Shaping a minibinder against a Ferrimonas DUF3081 protein

The target was a DUF3081 domain-containing protein from Ferrimonas, possibly a single domain of it. Its site combined a helical face, strands and loops, with both hydrophobic and polar side chains.

Target sequence: MSERIDVAPALHAVQLVIENGEVCPQGYKFEGFVADSDNDGYNVSLSHGAVELSIGFHNAYTLKSPNDAATERFLDCINQLLAGKKQGWVSH

Starting design, 65 residues: GPPPRRLIARFIEDKKGHIWFLQLNLKTGIINVMLIEKDEGGPPPTKEDLIDVLRQFIKEVEKAL

Folding the sequences together gives this model.
Amino acid sequence: MSERIDVAPALHAVQLVIENGEVCPQGYKFEGFVADSDNDGYNVSLSHGAVELSIGFHNAYTLKSPNDAATERFLDCINQLLAGKKQGWVSH
Amino acid sequence: GPPPRRLIARFIEDKKGHIWFLQLNLKTGIINVMLIEKDEGGPPPTKEDLIDVLRQFIKEVEKAL
């Protein structure tokens, strides 16, 4: 597991979580994801289960994950969320 | 009822294929603009490209409010 994570799909997922999600103390919850942004927008976070991706300037990111299998599931969950949007569950 | 939303965020691809992530924080009034850089390069965005993206974002904010 040495491939660089593509932040574009993750940021697209952040939009969907914020747009469709329910407000909670940790940010926005949708489809098992939690997303939030700091007050200035400099740091954006997306989490699902035990995995958290934090995205900052210049596509820099920090990934917190217990193992590669969890990371693969997290990335699959992002792709599933994006695919669900394209398959016709339209925004509210 | 549910607490008010504080963020409006949009993932926008412009005509040249640049990808942008824009956020408005409704509590602070801060708008953040993030350009997602691609490995392939290509011409950088112009002032006009940024203005077009901001106009699109404003329309999205109007729909969300």

All structures and changes in binding were predicted by computation, and none was confirmed by measurement. Each round altered the best design so far, called the reference, and was compared with it.

Round 1 made Q23F in the binder's second strand, where Gln23 had hydrogen-bonded to target Ser37 and the backbone of Gly41. The variant was predicted to be a poorer binder than the reference. The ring lay against target Gly41, Asn43 and Val44, packing that apparently did not repay the lost hydrogen bonds.

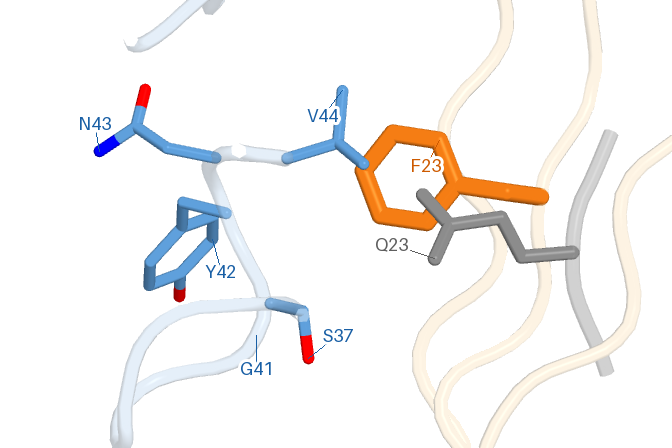
Q23F near target Ser37, Gly41, Asn43 and Val44, with the old side chain gray, the new one orange and the target blue. Dashes in these pictures mark polar contacts in a single prediction; the description keeps to bonds found in a majority of the models.

Round 2 made F11Y in the first strand. Binder Phe11 had rested on Ala8, Leu11 and His12 of the target helix, with a backbone hydrogen bond to Gln15. The change was predicted to enhance affinity, and it entered the reference. Tyrosine kept the same contacts, so they did not explain the gain.

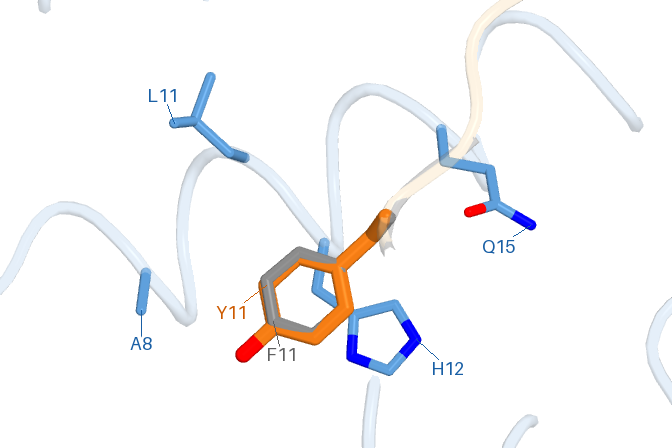
F11Y beside target Ala8, Leu11, His12 and Gln15.

Round 3 repeated Q23F, now alongside binder Tyr11, again replacing the glutamine bonded to target Ser37 and Gly41. On this prediction, binding would be weaker. The ring touched target Ser37, Gly41 and Val44, but binder Ile30 and Asn32 lost their hold on the Asp40–Gly41 loop. Giving up polar bonds there probably cost more than the ring returned.

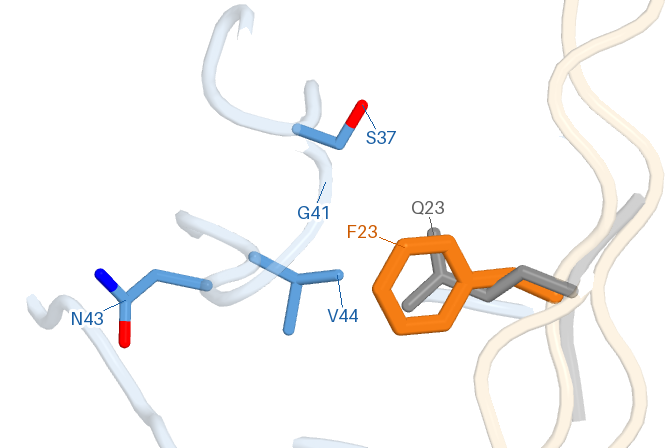
Q23F beside target Ser37, Gly41, Asn43 and Val44.

Round 4 combined P3A, L7R, A9G and N32V. Binder Pro3, in the opening loop, had touched target Val23. In the first strand, Leu7 had lain on target Ile18 and Tyr28, and Ala9 had grazed Gln15 and Ile18. Asn32, in the third strand, had bonded to the backbone of target Asp40. The predicted result was far worse. Binder Arg7 formed a salt bridge with target Asp36 and hydrogen bonds to Ser37 and Asp38, but left the hydrophobic patch, while Val32 lost the bond to Asp40. Either loss may have mattered, as may glycine's tendency to loosen a strand.

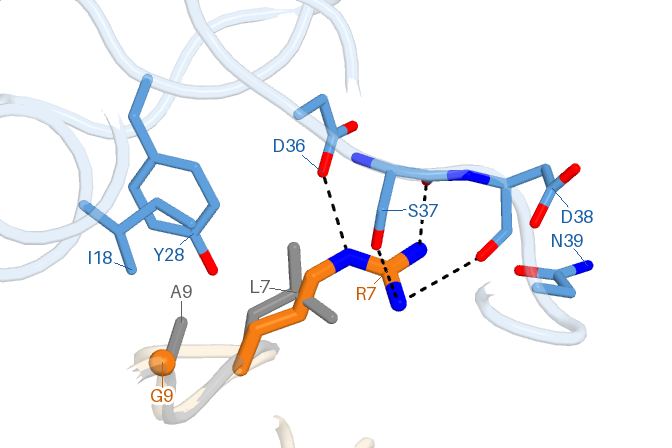
L7R and A9G near target Ile18, Tyr28, Asp36, Ser37 and Asp38.

Round 5 paired A9V with Y11I. Binder Ala9 had only brushed target Gln15 and Ile18, while Tyr11 had covered Ala8, Leu11 and His12. The model expected diminished binding. Valine made fuller contact with target Gln15 and Ile18, but isoleucine did not reach Ala8. Reduced coverage of the helix was one possible cause, though the changes were not separated.

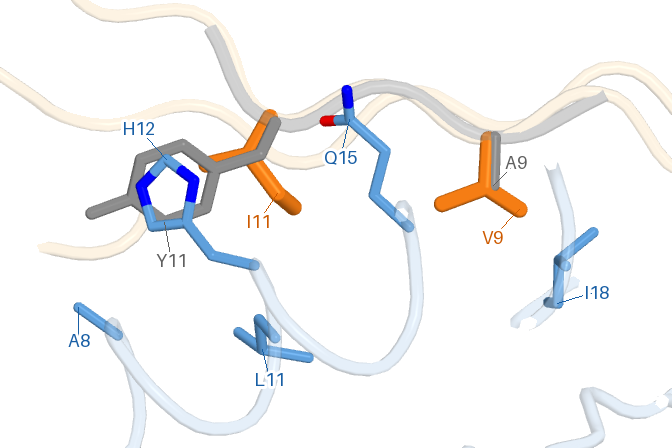
Y11I and A9V against target Ala8, Leu11, His12, Gln15 and Ile18.

Round 6 made R6H and F21V. Binder Arg6, in the opening loop, had formed a salt bridge with target Asp36 and a backbone bond to Tyr28. Phe21, in the second strand, had lain on target Leu11, Val14 and Val44. Binding was predicted to be far looser, and the variant could not be placed reliably on the target. Histidine is shorter than arginine and mostly neutral, and valine is much smaller than phenylalanine, so both anchors may have suffered.

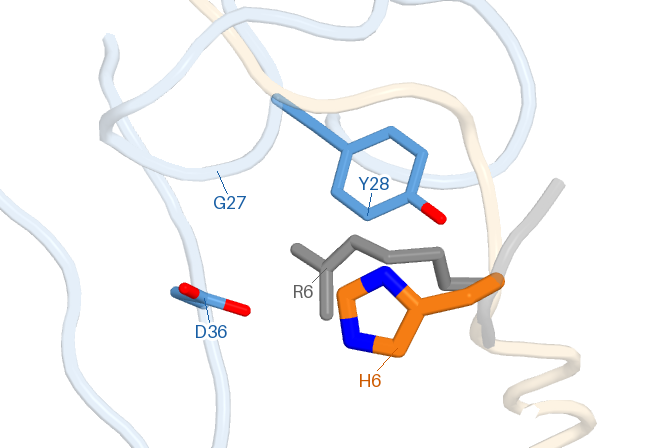
R6H, overlaid on the reference pose, near target Gly27, Tyr28 and Asp36.

Round 7 made Y11F and E37K. Binder Tyr11 had sat on target Ala8, Leu11 and His12, and Glu37, in a loop, had hydrogen-bonded to His58 and, through its backbone, to Asn59. The prediction was a poorer binder. Phenylalanine kept the helix contacts, while lysine traded both partners for a salt bridge with target Asp6. Undoing the gain of round 2 might alone have accounted for the decline.

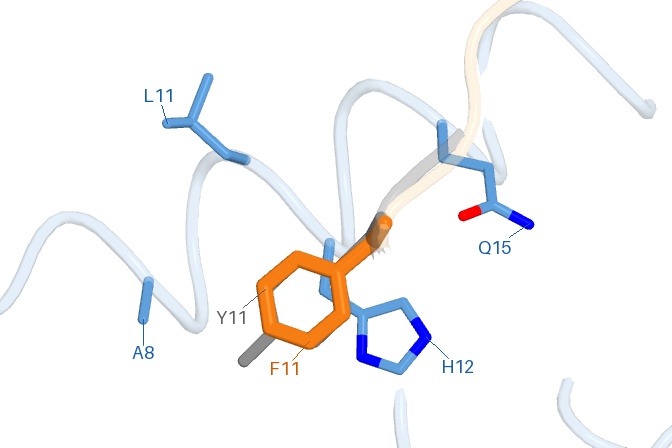
Y11F beside target Ala8, Leu11, His12 and Gln15.

Round 8 made L7Q alone, replacing the binder leucine that lay on target Ile18 and Tyr28. The computed effect was a large reduction in affinity, with no dependable bound arrangement. Glutamine is similar in size but polar, which suggested, in agreement with round 4, that this patch needed a hydrophobic partner.

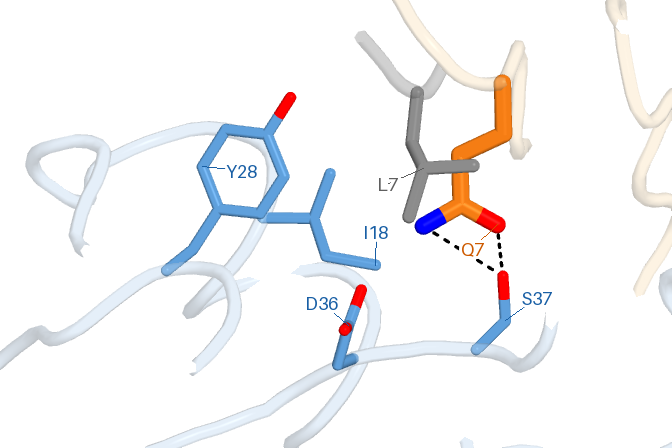
L7Q near target Ile18, Tyr28, Asp36 and Ser37.

Round 9 made E37H, at the binder glutamate that met target His58 and Asn59. On this prediction, binding would be about the same, and the reference stood. Histidine kept only the backbone bond to target Asn59, so the contact with His58 seemed dispensable.

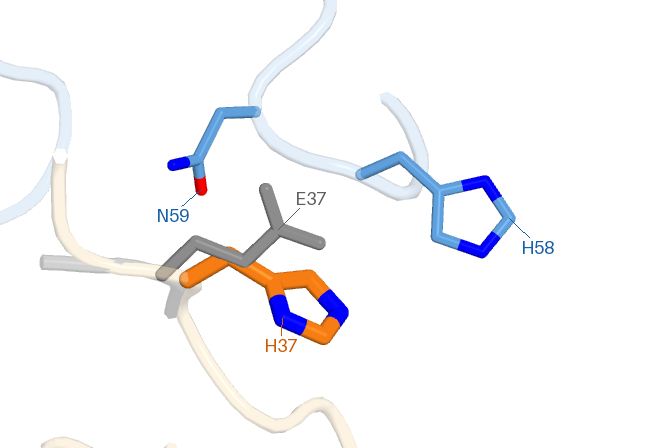
E37H beside target His58 and Asn59.

Round 10 combined P3L and E37N. Binder Pro3 had touched only target Val23, and Glu37 still met His58 and Asn59. In a word, the prediction was better, and both changes were carried forward. Leucine reached target Cys24 as well as Val23, while asparagine kept just the backbone bond to Asn59. Broader hydrophobic contact was a plausible reason, but neither change was tested alone.

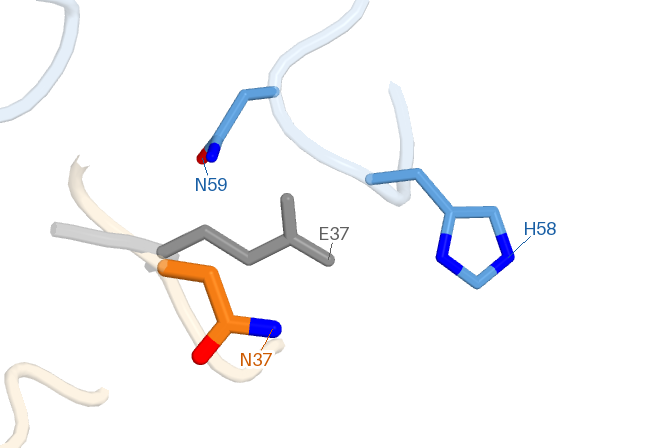
E37N beside target His58 and Asn59.

Round 11 made L3I, A9R, R10I and Q23N. Binder Leu3 had lain on target Val23 and Cys24, Ala9 had grazed the helix, Arg10 had touched Gln15 and paired with Glu19, and Gln23 had bonded to Ser37 and Gly41. The model expected greatly diminished binding and found no convincing pose. Removing a salt bridge, crowding the helix with arginine and shortening a hydrogen-bonding side chain could each have contributed.

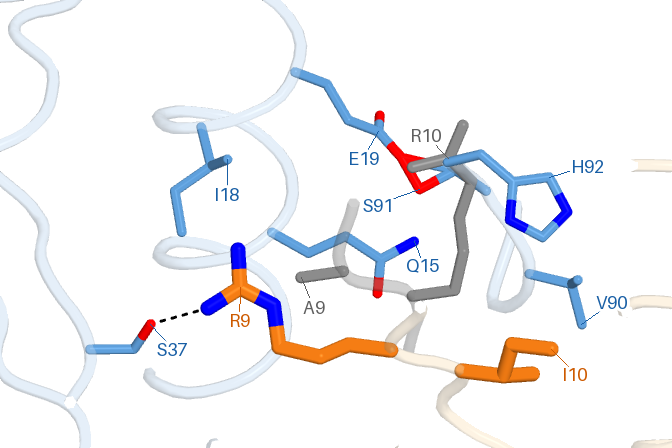
A9R and R10I near target Gln15, Ile18, Glu19 and Ser37.

Round 12 joined Q23F with M34F. Binder Gln23 had its bonds to target Ser37 and Gly41, and Met34, in the third strand, had touched Gly56 and Phe57. The pair was predicted to bind more loosely than the reference. Binder Phe34 reached target Leu11, Ile55 and Gly56, but Phe23 met only Gly41 and Val44, and Arg5 lost several contacts. As before, the ring at 23 seemed a poor exchange for the hydrogen bonds.

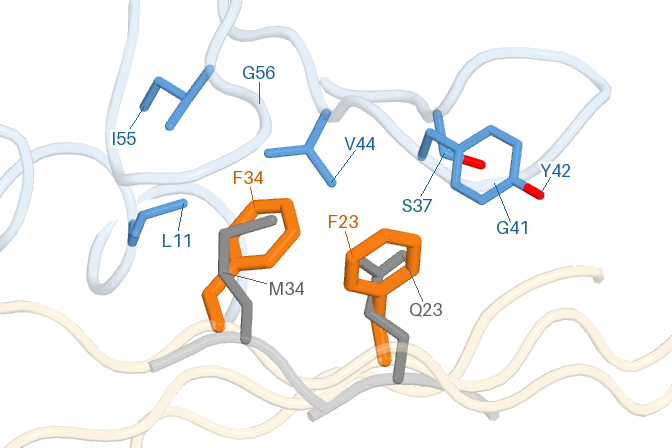
M34F and Q23F among target Leu11, Gly41, Val44, Ile55 and Gly56.

Round 13 joined Y11R with Q23F. Binder Tyr11 had covered target Ala8, Leu11 and His12, and Gln23 had bonded to Ser37 and Gly41. The variant was predicted to be a better binder and became the reference. Arginine lay along target His12 and Gln15, and Phe23 now reached Val14, Gln15 and Ile18 as well as Ser37 and Val44. Binder Ala9 also settled onto the helix. Replacing the ring at 11 may have let the strands shift so that Phe23 filled the space between target helix and strands. Y11R was never tried alone, so the gain belonged to the pair.

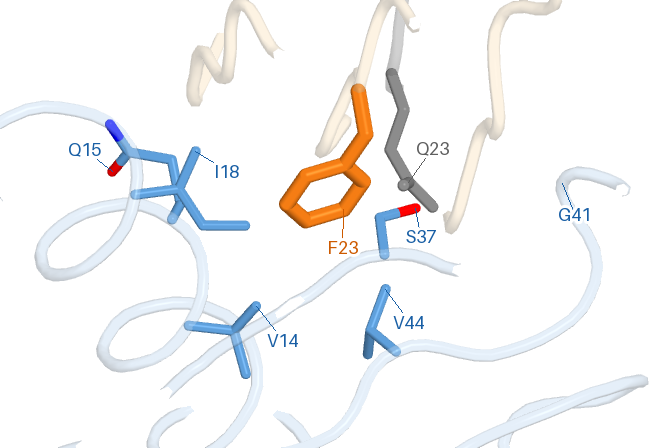
Q23F among target Val14, Gln15, Ile18, Ser37 and Val44.

Round 14 made A9V and F23I. Binder Ala9 had sat against target Gln15 and Ile18, and Phe23 had spanned Val14, Gln15, Ile18, Ser37 and Val44. The changes were predicted to reduce affinity sharply. Valine kept the packing but lost a backbone bond to target Gln15, isoleucine only skimmed Ser37 and Val44, and binder Arg10 lost its salt bridge to Glu19. Isoleucine was probably too short, although valine may have shared the blame.

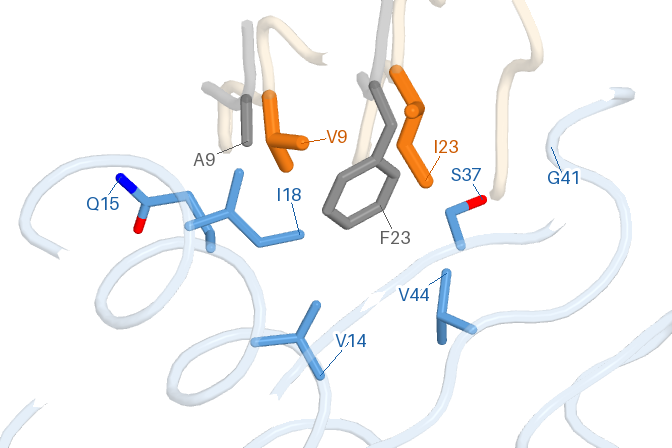
F23I and A9V near target Val14, Gln15, Ile18, Ser37 and Val44.

Round 15 made L3F and F23T. Binder Leu3 had covered target Val23, Cys24 and Pro25, and Phe23 had bridged the target's helix and strands. On this prediction, binding would be much weaker. Binder Phe3 missed target Cys24, and Thr23 made no lasting contact. A small polar residue presumably left the ring's space unfilled.

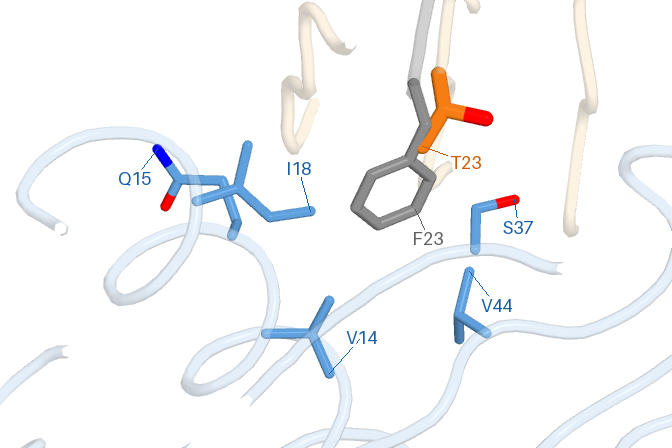
F23T near target Val14, Gln15, Ile18, Ser37 and Val44.

Round 16 combined I19V, M34F, K47I and E62K. Binder Met34 had by now touched target Leu11, Asn43, Val44 and Gly56, whereas Ile19 in the second strand and Lys47 and Glu62 in the binder's helix had no regular partner on the target. The predicted result was better, and all four were kept. Phe34 lay on target Leu11, Val44, Ile55 and Gly56, where a broad ring plausibly suited the hydrophobic surface. The other three still made no consistent contact, but could have acted through the binder's fold.

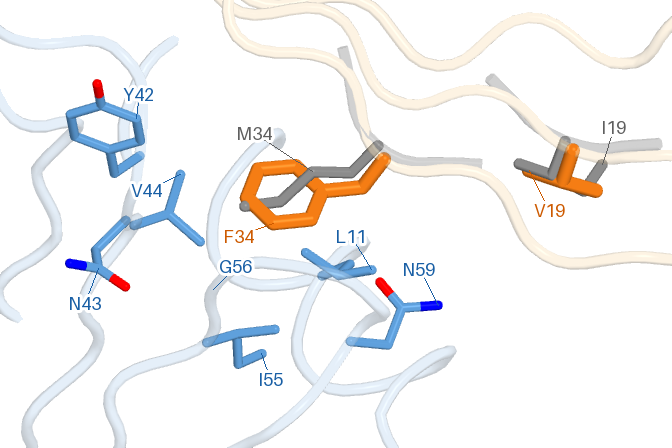
M34F and I19V, with target Leu11, Val44, Ile55 and Gly56.

Round 17 made L3P and F23L. Binder Leu3 had lain along target Val23 to Pro25, and Phe23 had reached from Val14, Gln15 and Ile18 across to Ser37 and Val44. The model expected greatly diminished binding. Proline touched only target Val23, and leucine merely brushed Ile18, Ser37 and Val44. Both smaller side chains covered less of the target, the likely reason for the drop.

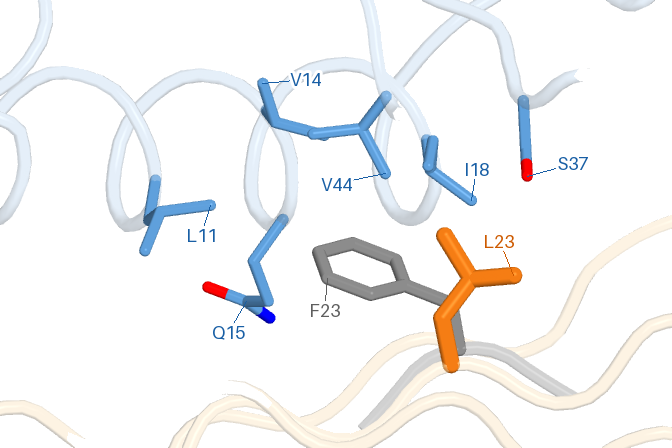
F23L near target Val14, Gln15, Ile18, Ser37 and Val44.

The best design overall was that of round 16, predicted to bind far better than the start, with a confidently modelled interface. It carried P3L, F11R (by way of tyrosine), I19V, Q23F, M34F, E37N, K47I and E62K.

Final design: GPLPRRLIARRIEDKKGHVWFLFLNLKTGIINVFLINKDEGGPPPTIEDLIDVLRQFIKEVKKAL

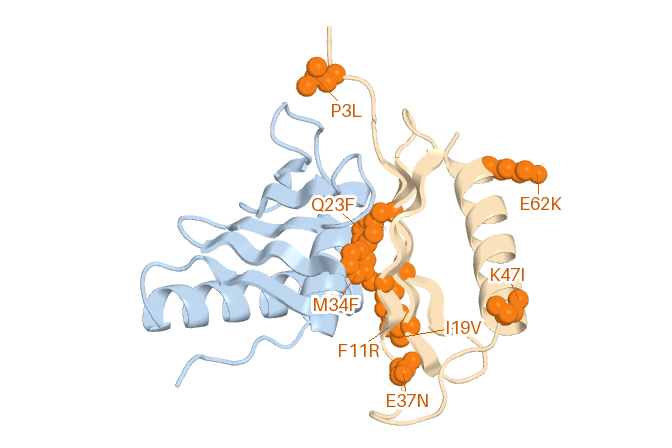
The whole final complex, with the target pale blue, the binder pale orange and side chains that differ from the start as orange spheres.

The predictions favored a hydrophobic center: binder Leu7 on target Ile18 and Tyr28, Phe21 on Leu11, and Phe23 between the helix and Val44. The ring at 23 was favored only together with binder Arg11, and glutamine did better while position 11 was aromatic. Binder Leu3 on the Val23–Pro25 loop and Phe34 near target Ile55 extended this packing, though each arrived with other changes. Around the center, the favored designs kept binder Arg6 opposite target Asp36, Arg10 opposite Glu19, Asn32 at the Asp40–Gly41 loop and a small alanine at 9, while position 37 appeared tolerant. The predictions argued against a polar residue at binder position 7, and against designs that shrank Phe21, replaced a well-seated Phe23 with something smaller or gave up the flanking salt bridges.